The starting design is a 91-residue helical minibinder that lays its first two helices across the strands and loops of a plasmid stabilization protein from Streptomyces.

Target sequence: MGRHTPRRARIVFYDVAQEQIEKMTEAERLRLDPVLAAVSRNPEIGVPSKHGAVREHRADGVRILYVPTALGTLVLVAYIETD

Starting design: SKEIAELEQAVKYNGKIINQVENDKDDSPTGIMDKKFALKGAIGDIALVLTGDINAVSPSDLEKMSLKDLLKTAKKYLKMLKAKLAAAKAQ

The predicted pose of the binder on its target:
Amino acid sequence: MGRHTPRRARIVFYDVAQEQIEKMTEAERLRLDPVLAAVSRNPEIGVPSKHGAVREHRADGVRILYVPTALGTLVLVAYIETD
Amino acid sequence: SKEIAELEQAVKYNGKIINQVENDKDDSPTGIMDKKFALKGAIGDIALVLTGDINAVSPSDLEKMSLKDLLKTAKKYLKMLKAKLAAAKAQ
Repeated sequence: MGRHTPRRARIVFYDVAQEQIEKMTEAERLRLDPVLAAVSRNPEIGVPSKHGAVREHRADGVRILYVPTALGTLVLVAYIETD
Repeated sequence: SKEIAELEQAVKYNGKIINQVENDKDDSPTGIMDKKFALKGAIGDIALVLTGDINAVSPSDLEKMSLKDLLKTAKKYLKMLKAKLAAAKAQ
């Protein structure tokens, strides 16, 4: 359930995800940007795991695994997969 | 106070995650992966709340850890967060 006030969560990358981004082509990064923006705007958009901490959001051949934080101000991106 | 309310939310949120992981009997490879991601997320969230520093915990160190070690570490961080909450209430 999202909060009732507008906010935009800051995206933070774990080391694996950061390394994946650094190896991406410009075209892959352009496809990644809207996926990250969607999660930043609404961290609850992704499909939750059974534990609720890890969520998956997928669009246009890009998939991210991420963890929203308790205060809703950050999203911790753990893994990125591109086609 | 706002600080106390935020600490209470962080304790409640991450405490629920840690409890669910600890009690989840799904030991399939997918189940273990989900538990590990949940615990790494809880550790990172708590460490940020405790220190204000997103880099307080090395993700590469967490990635080397077993599920048991991640659970032990997450519980340690939760205990530290509860102590910070208690200190804030005592002021």

Helix 1 runs from target Leu71 past Ala70 and Ala53 to His51, and the binder's following loop forms salt bridges with target Lys50. Helix 2 sets Phe37 against target Val54, Leu65 and Ala78, while helix 3 reaches target Tyr14. Residues belong to the binder unless marked as the target's. All structures and outcomes here are computed predictions, untested by experiment.

With serine in place of Glu6, predicted binding is weaker than for the starting design. The helix 1 glutamate rests against target Leu71, and the mutant cannot be placed reliably on the target. Serine is probably too short to cover the leucine as the glutamate's methylene groups do.

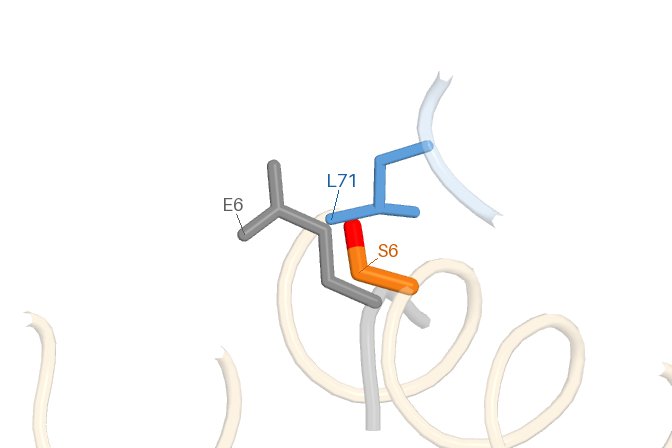
Serine in place of Glu6 near target Leu71, with the old side chain gray, the new one orange and the target's residues blue. Throughout, dashed lines are the polar contacts of just the one model drawn; the description keeps to bonds found in a majority of the models.

Alanine in place of Pro59 leaves predicted binding essentially unchanged. The proline, in helix 3, lies against target Tyr14, whereas alanine makes no lasting contact. That contact appears to be worth little, and the starting design stays.

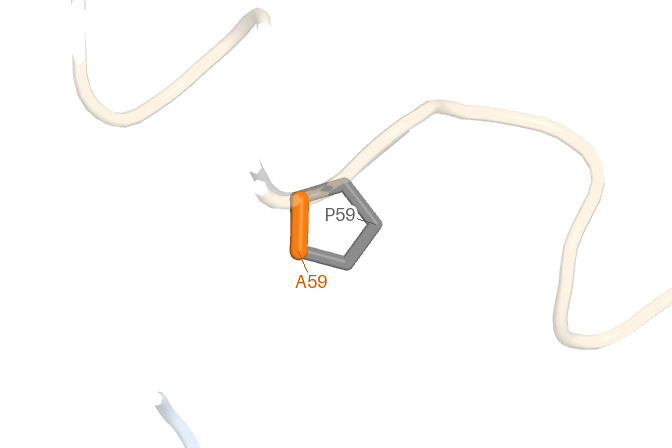
Alanine in place of Pro59, with the old binder laid onto the new pose and no target residue near enough to draw.

A mutant with asparagine in place of Asp24 and isoleucine in place of Asp34 is expected to have enhanced affinity. In the loop, Asn24 gives up a salt bridge to target Lys50 and a hydrogen bond to target His51, but still leans on the histidine. In helix 2, Ile34 packs against target Val54, which the aspartate only grazed. A nonpolar side chain plausibly suits the valine better, though either mutation could account for the gain. Both are carried forward.

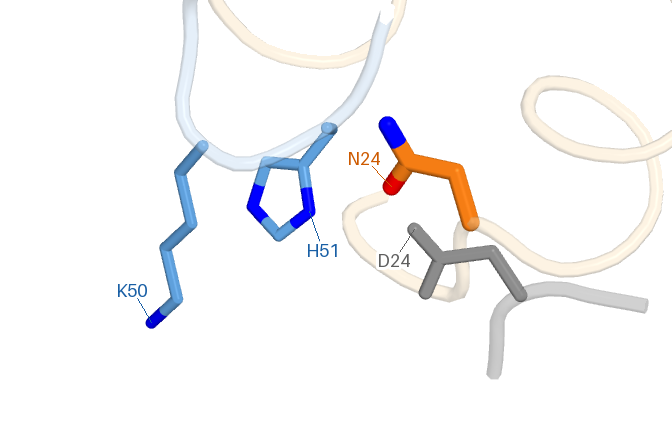
Asparagine in place of Asp24, beside target Lys50 and His51.

Methionine in place of Ile17, together with tryptophan in place of Gly41, is predicted to impair binding severely. Ile17 touches target Ala53, and the backbone of Gly41 in helix 2 hydrogen-bonds to target Tyr14. The mutant has no dependable pose. So close a backbone approach may leave no room for an indole ring, but the methionine could also contribute.

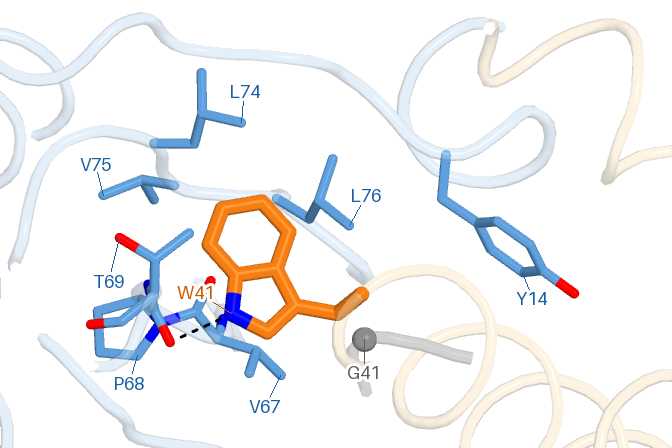
Tryptophan in place of Gly41, among target residues including Tyr14, Val67, Leu74 and Leu76.

With serine in place of Ile17, predicted binding is much stronger. This helix 1 position still sits against target Ala53 and now also hydrogen-bonds to its backbone. A small hydroxyl side chain seems well matched to a loop with an accessible main chain. Nearby, Tyr13 reaches target Ala53, Asn24 bonds to the backbone of target Lys50, and Asp26 bonds to target His51, although some packing is lost elsewhere. This mutant becomes the best design so far.

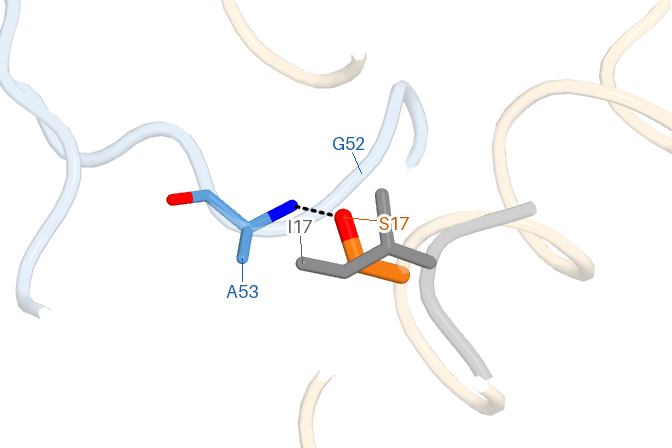
Serine in place of Ile17, next to target Gly52 and Ala53.

Glycine in place of Asp26 and leucine in place of Ile34 together reduce predicted binding. Glycine has no side chain to maintain the loop's hydrogen bond and packing with target His51. Leu34 keeps its own contact with that histidine but loses target Val54. Either loss could explain the result.

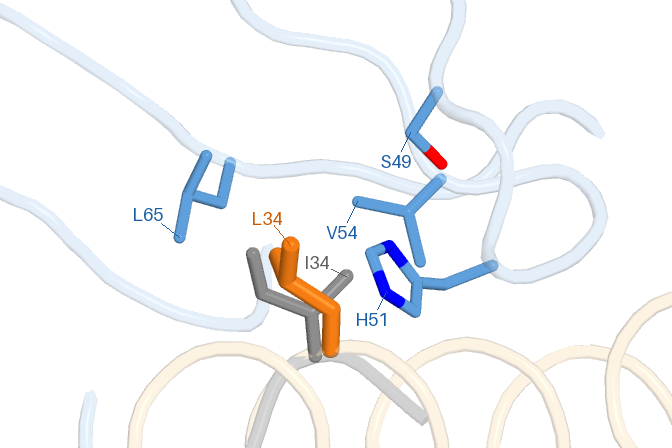
Leucine in place of Ile34, with target Ser49, His51, Val54 and Leu65.

The mutant with methionine in place of Gln9 and tryptophan in place of Ser17 is less likely to bind, by the model. Met9 lies on target Leu71 as the glutamine does. Trp17 spreads over target Gly52 and Ala53 but lacks serine's hydrogen bond, and Tyr13 and Asn24 lose some packing. A new bond from Gln20 to the backbone of target Gly52 apparently does not compensate.

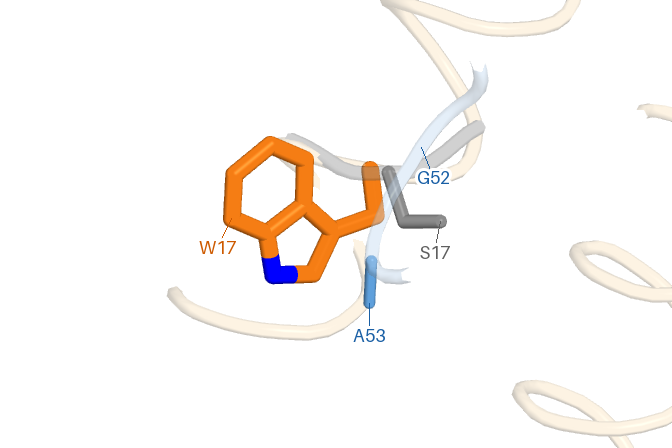
Tryptophan in place of Ser17, next to target Gly52 and Ala53.

Valine in place of Asn14 with tyrosine in place of Val49 is expected to reduce affinity greatly. The original residues, in helices 1 and 2, only brush target Ala70 and Leu71, respectively. The mutant's placement is uncertain, and such slight contacts do not explain the size of the effect.

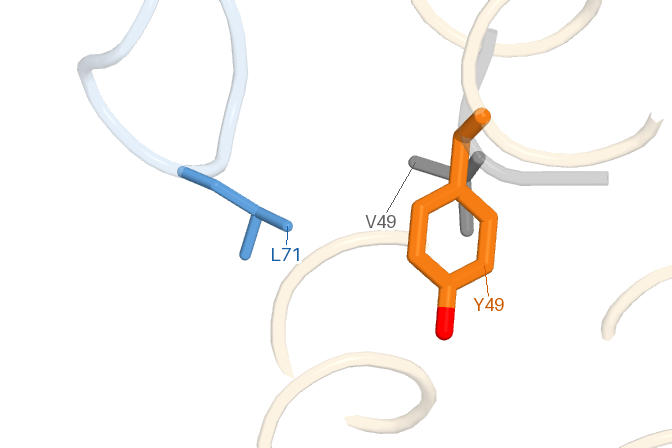
Tyrosine in place of Val49 near target Leu71, with the mutant laid onto the earlier design's pose.

With phenylalanine in place of Gln20 and leucine in place of Ile34, predicted binding is much weaker. Phe20 keeps the helix 1 contact with target Gly52. Leu34 again misses target Val54, and both Asn24 and Asp26 stop packing against target His51. Isoleucine's branching may fit here better than leucine's, although neither leucine mutant tests that mutation alone.

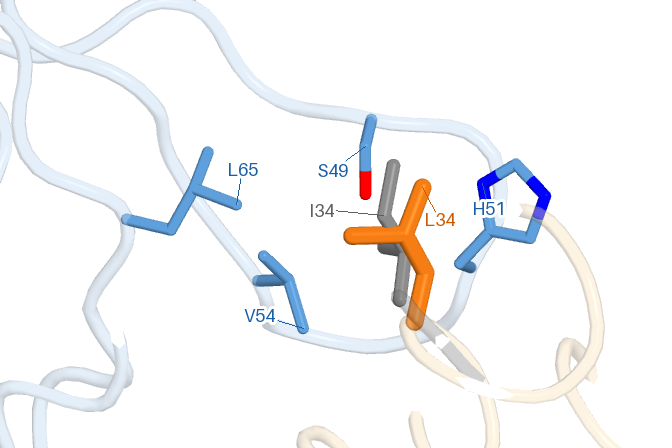
Leucine in place of Ile34, shown with target Ser49, His51, Val54 and Leu65.

Arginine in place of Ala10 and tyrosine in place of Ser17 make the design far less likely to bind, by the model. Ala10 just reaches target Ala70, while Ser17 bonds to the backbone of target Ala53. No reliable complex emerges for the mutant. Two much larger side chains may hold helix 1 away from these loops.

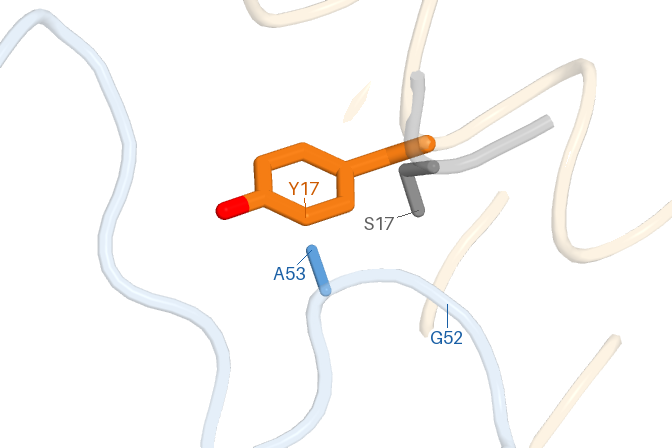
Tyrosine in place of Ser17, with target Gly52 and Ala53.

Predicted binding is sharply reduced by tyrosine in place of Phe37 with leucine in place of Glu63. Phe37 nestles against target Leu65, Ala78 and Tyr79, and Glu63 in helix 3 sits near the like charge of target Asp15. Removing that charge might seem helpful, yet the mutant has no well-defined pose. A hydroxyl may be costly on the largely nonpolar patch, but the two effects cannot be separated.

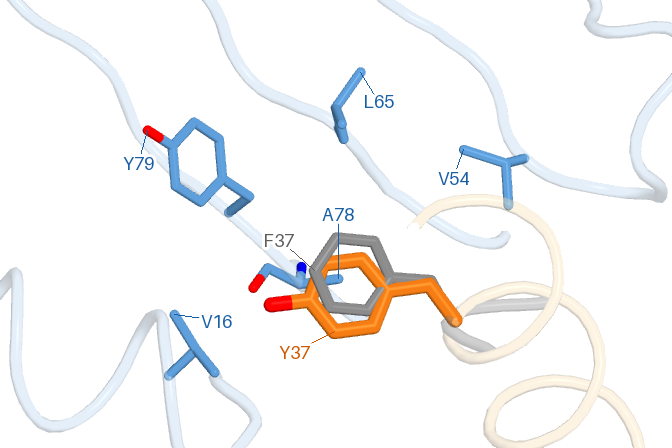
Tyrosine in place of Phe37 near target Val16, Val54, Leu65, Ala78 and Tyr79, with the mutant laid onto the earlier design's pose.

Methionine in place of Gln9, paired with glutamine in place of Tyr13, is predicted to impair binding. Gln13 preserves the hydrogen bond to the backbone of target Pro68 and the contact with target Ala70, but not the tyrosine's packing on target Ala53, Pro68 and Thr69. Met9 only skims target Ala70 and Leu71. The result suggests that helix 1 needs broad surface contact as well as its hydrogen bonds.

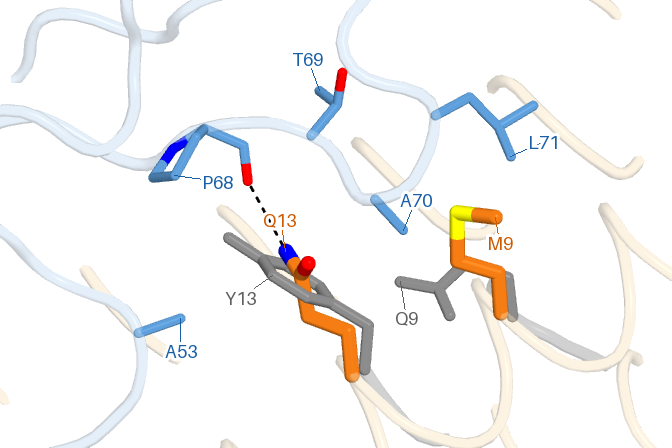
Glutamine in place of Tyr13 and methionine in place of Gln9, with target Ala53 and Pro68 through Leu71.

With glutamine in place of Leu48 and glycine in place of Ser60, predicted binding is about the same. Gln48 in helix 2 still lies against target Leu74, presumably through its nonpolar stem, and glycine removes only a faint contact with target Asp15. Neither mutation is kept.

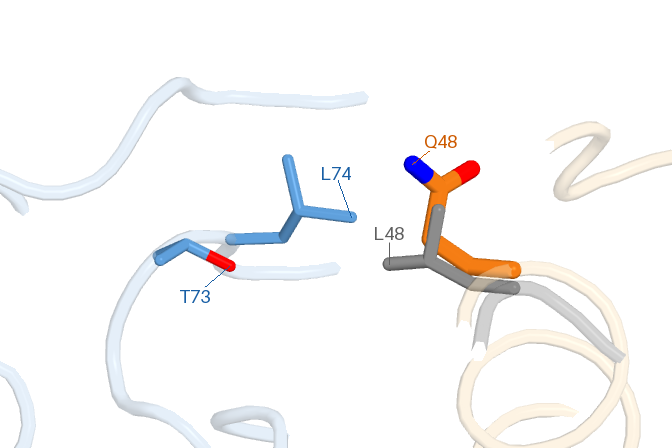
Glutamine in place of Leu48, beside target Thr73 and Leu74.

Isoleucine in place of Val21 and threonine in place of Ala38 are expected to reduce affinity substantially. Both add contacts: Ile21 in helix 1 presses on target His51, and Thr38 in helix 2 bonds to that residue's backbone while staying against target Gly52. However, Asn24 and Asp26 lose their packing on the histidine. The extra bulk may disturb how this target loop sits against the binder.

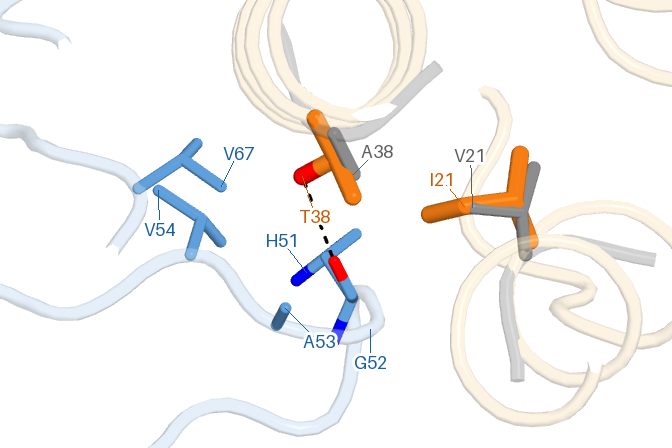
Threonine in place of Ala38 and isoleucine in place of Val21, with target His51 through Val54 and Val67.

Predicted binding is weaker with aspartate in place of Asn24 and methionine in place of Phe37. Asp24 bonds to target His51 instead of the backbone of target Lys50. Met37 reaches the same target residues as the phenylalanine, though a flexible chain may cover them less well than a ring. Each mutation's share is unclear.

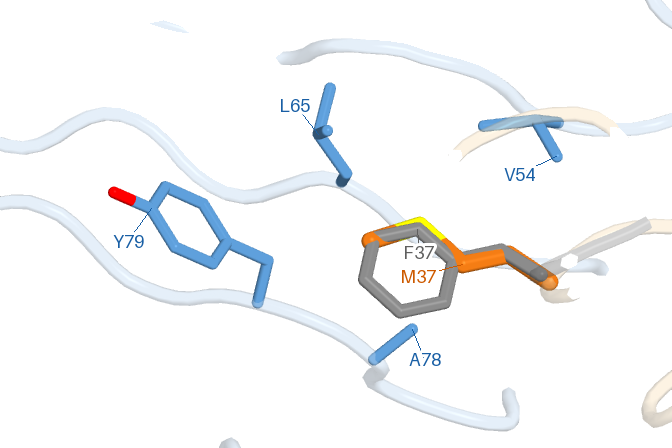
Methionine in place of Phe37, among target Val54, Leu65, Ala78 and Tyr79.

A mutant carrying histidine in place of Ser17 and methionine in place of Ile34 is, by the model, about as likely to bind as the best design so far. His17 covers target Gly52 and Ala53 without serine's hydrogen bond, while Met34 retains target His51 and Val54 and adds target Leu65. Gains and losses may cancel, so serine is not the only workable residue at position 17. The pair is not carried forward.

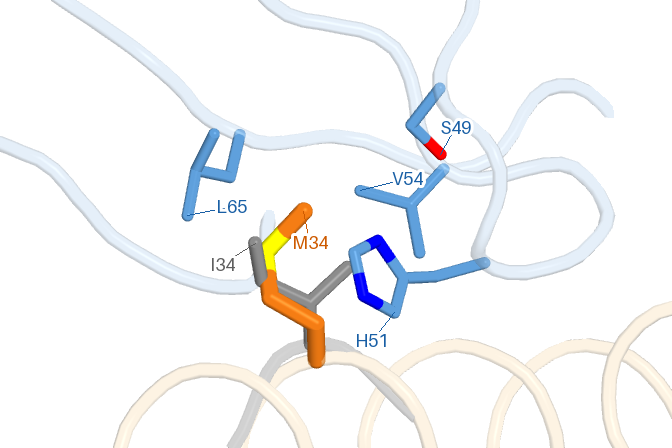
Methionine in place of Ile34, with target Ser49, His51, Val54 and Leu65.

On its own, aspartate in place of Asn24 is predicted to impair binding. Asp24 hydrogen-bonds to target His51 but no longer packs against it or bonds to the backbone of target Lys50, and Asp26 loses its bond to the histidine. A likely reason is that an amide can donate a hydrogen bond to a backbone carbonyl, which a carboxylate cannot do.

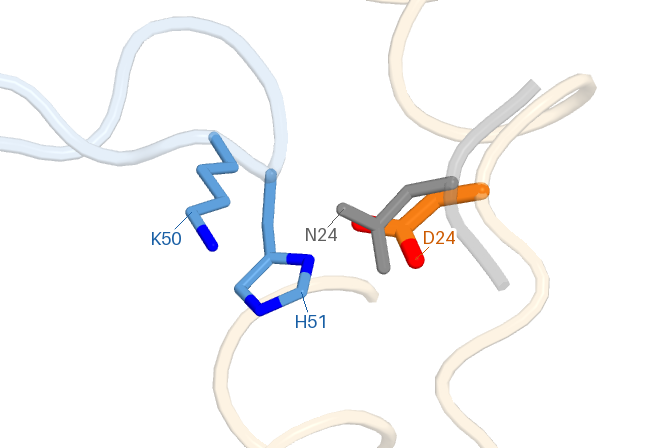
Aspartate in place of Asn24, beside target Lys50 and His51.

Isoleucine in place of Lys40, together with alanine in place of Gly44, is predicted to improve binding. Both original helix 2 residues scarcely reach target Tyr14. Ile40 now packs against that tyrosine, and Ala44 lightly touches target Leu76. Phe37 gains a backbone hydrogen bond to target Tyr14, and Met33 meets target Tyr79. Nonpolar cover for the ring and a steadier helix from alanine are both plausible causes. The two mutations are kept.

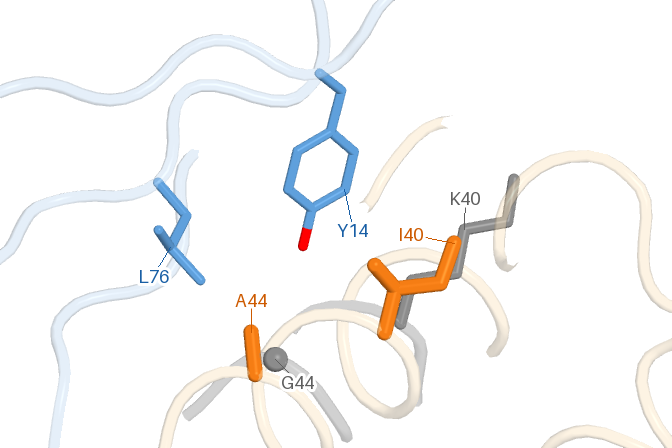
Isoleucine in place of Lys40 and alanine in place of Gly44, with target Tyr14 and Leu76.

Aspartate in place of Tyr13 with asparagine in place of Ser60 is expected to reduce affinity. Asp13 retains only target Ala70, losing the tyrosine's other packing and its bond to the backbone of target Pro68. Asn60 adds a hydrogen bond to target Asp15, which seems too little to offset those losses.

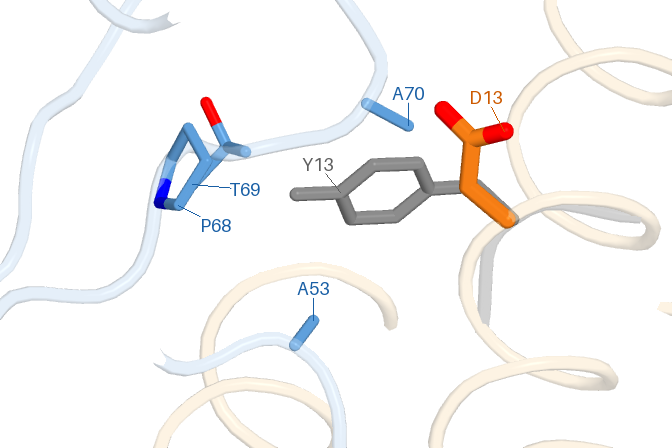
Aspartate in place of Tyr13, with target Ala53, Pro68, Thr69 and Ala70.

The best design overall differs from the start by Ser17, Asn24, Ile34, Ile40 and Ala44. Its predicted binding is much stronger, and its interface is modelled with confidence.

Final design: SKEIAELEQAVKYNGKSINQVENNKDDSPTGIMIKKFALIGAIADIALVLTGDINAVSPSDLEKMSLKDLLKTAKKYLKMLKAKLAAAKAQ

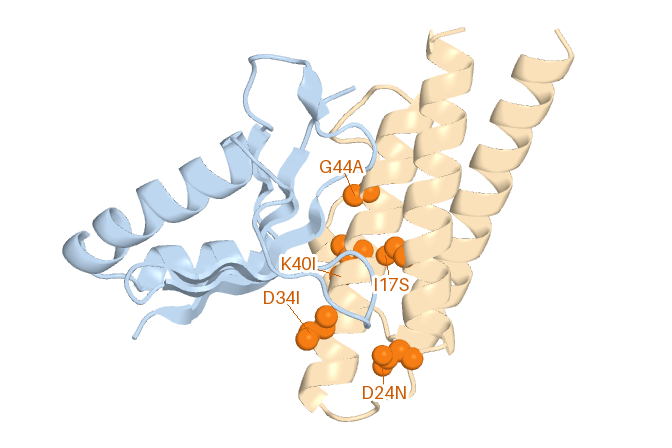
The final complex, with the target pale blue, the binder pale orange and the side chains that differ from the start as orange spheres.

Against this target, the predictions favor hydrogen bonds to loop backbones: Tyr13 to target Pro68, Ser17 to target Ala53, and Asn24 to target Lys50. Serine is preferred to isoleucine at position 17, and asparagine to aspartate at 24. Evidence from paired mutations also points to a broad ring at 13, aspartate at 26 beside target His51, and nonpolar side chains along helix 2: isoleucine or perhaps methionine at 34 for target Val54, phenylalanine at 37 for target Leu65, Ala78 and Tyr79, and isoleucine at 40 for target Tyr14, accompanied by alanine at 44.

Positions 48 and 59 appear more tolerant. The predictions disfavor shortening Glu6 to serine and, less certainly because the mutations come in pairs, leucine at 34, tryptophan or tyrosine at 17, and added bulk at 10, 20, 21, 38, 41 or 49.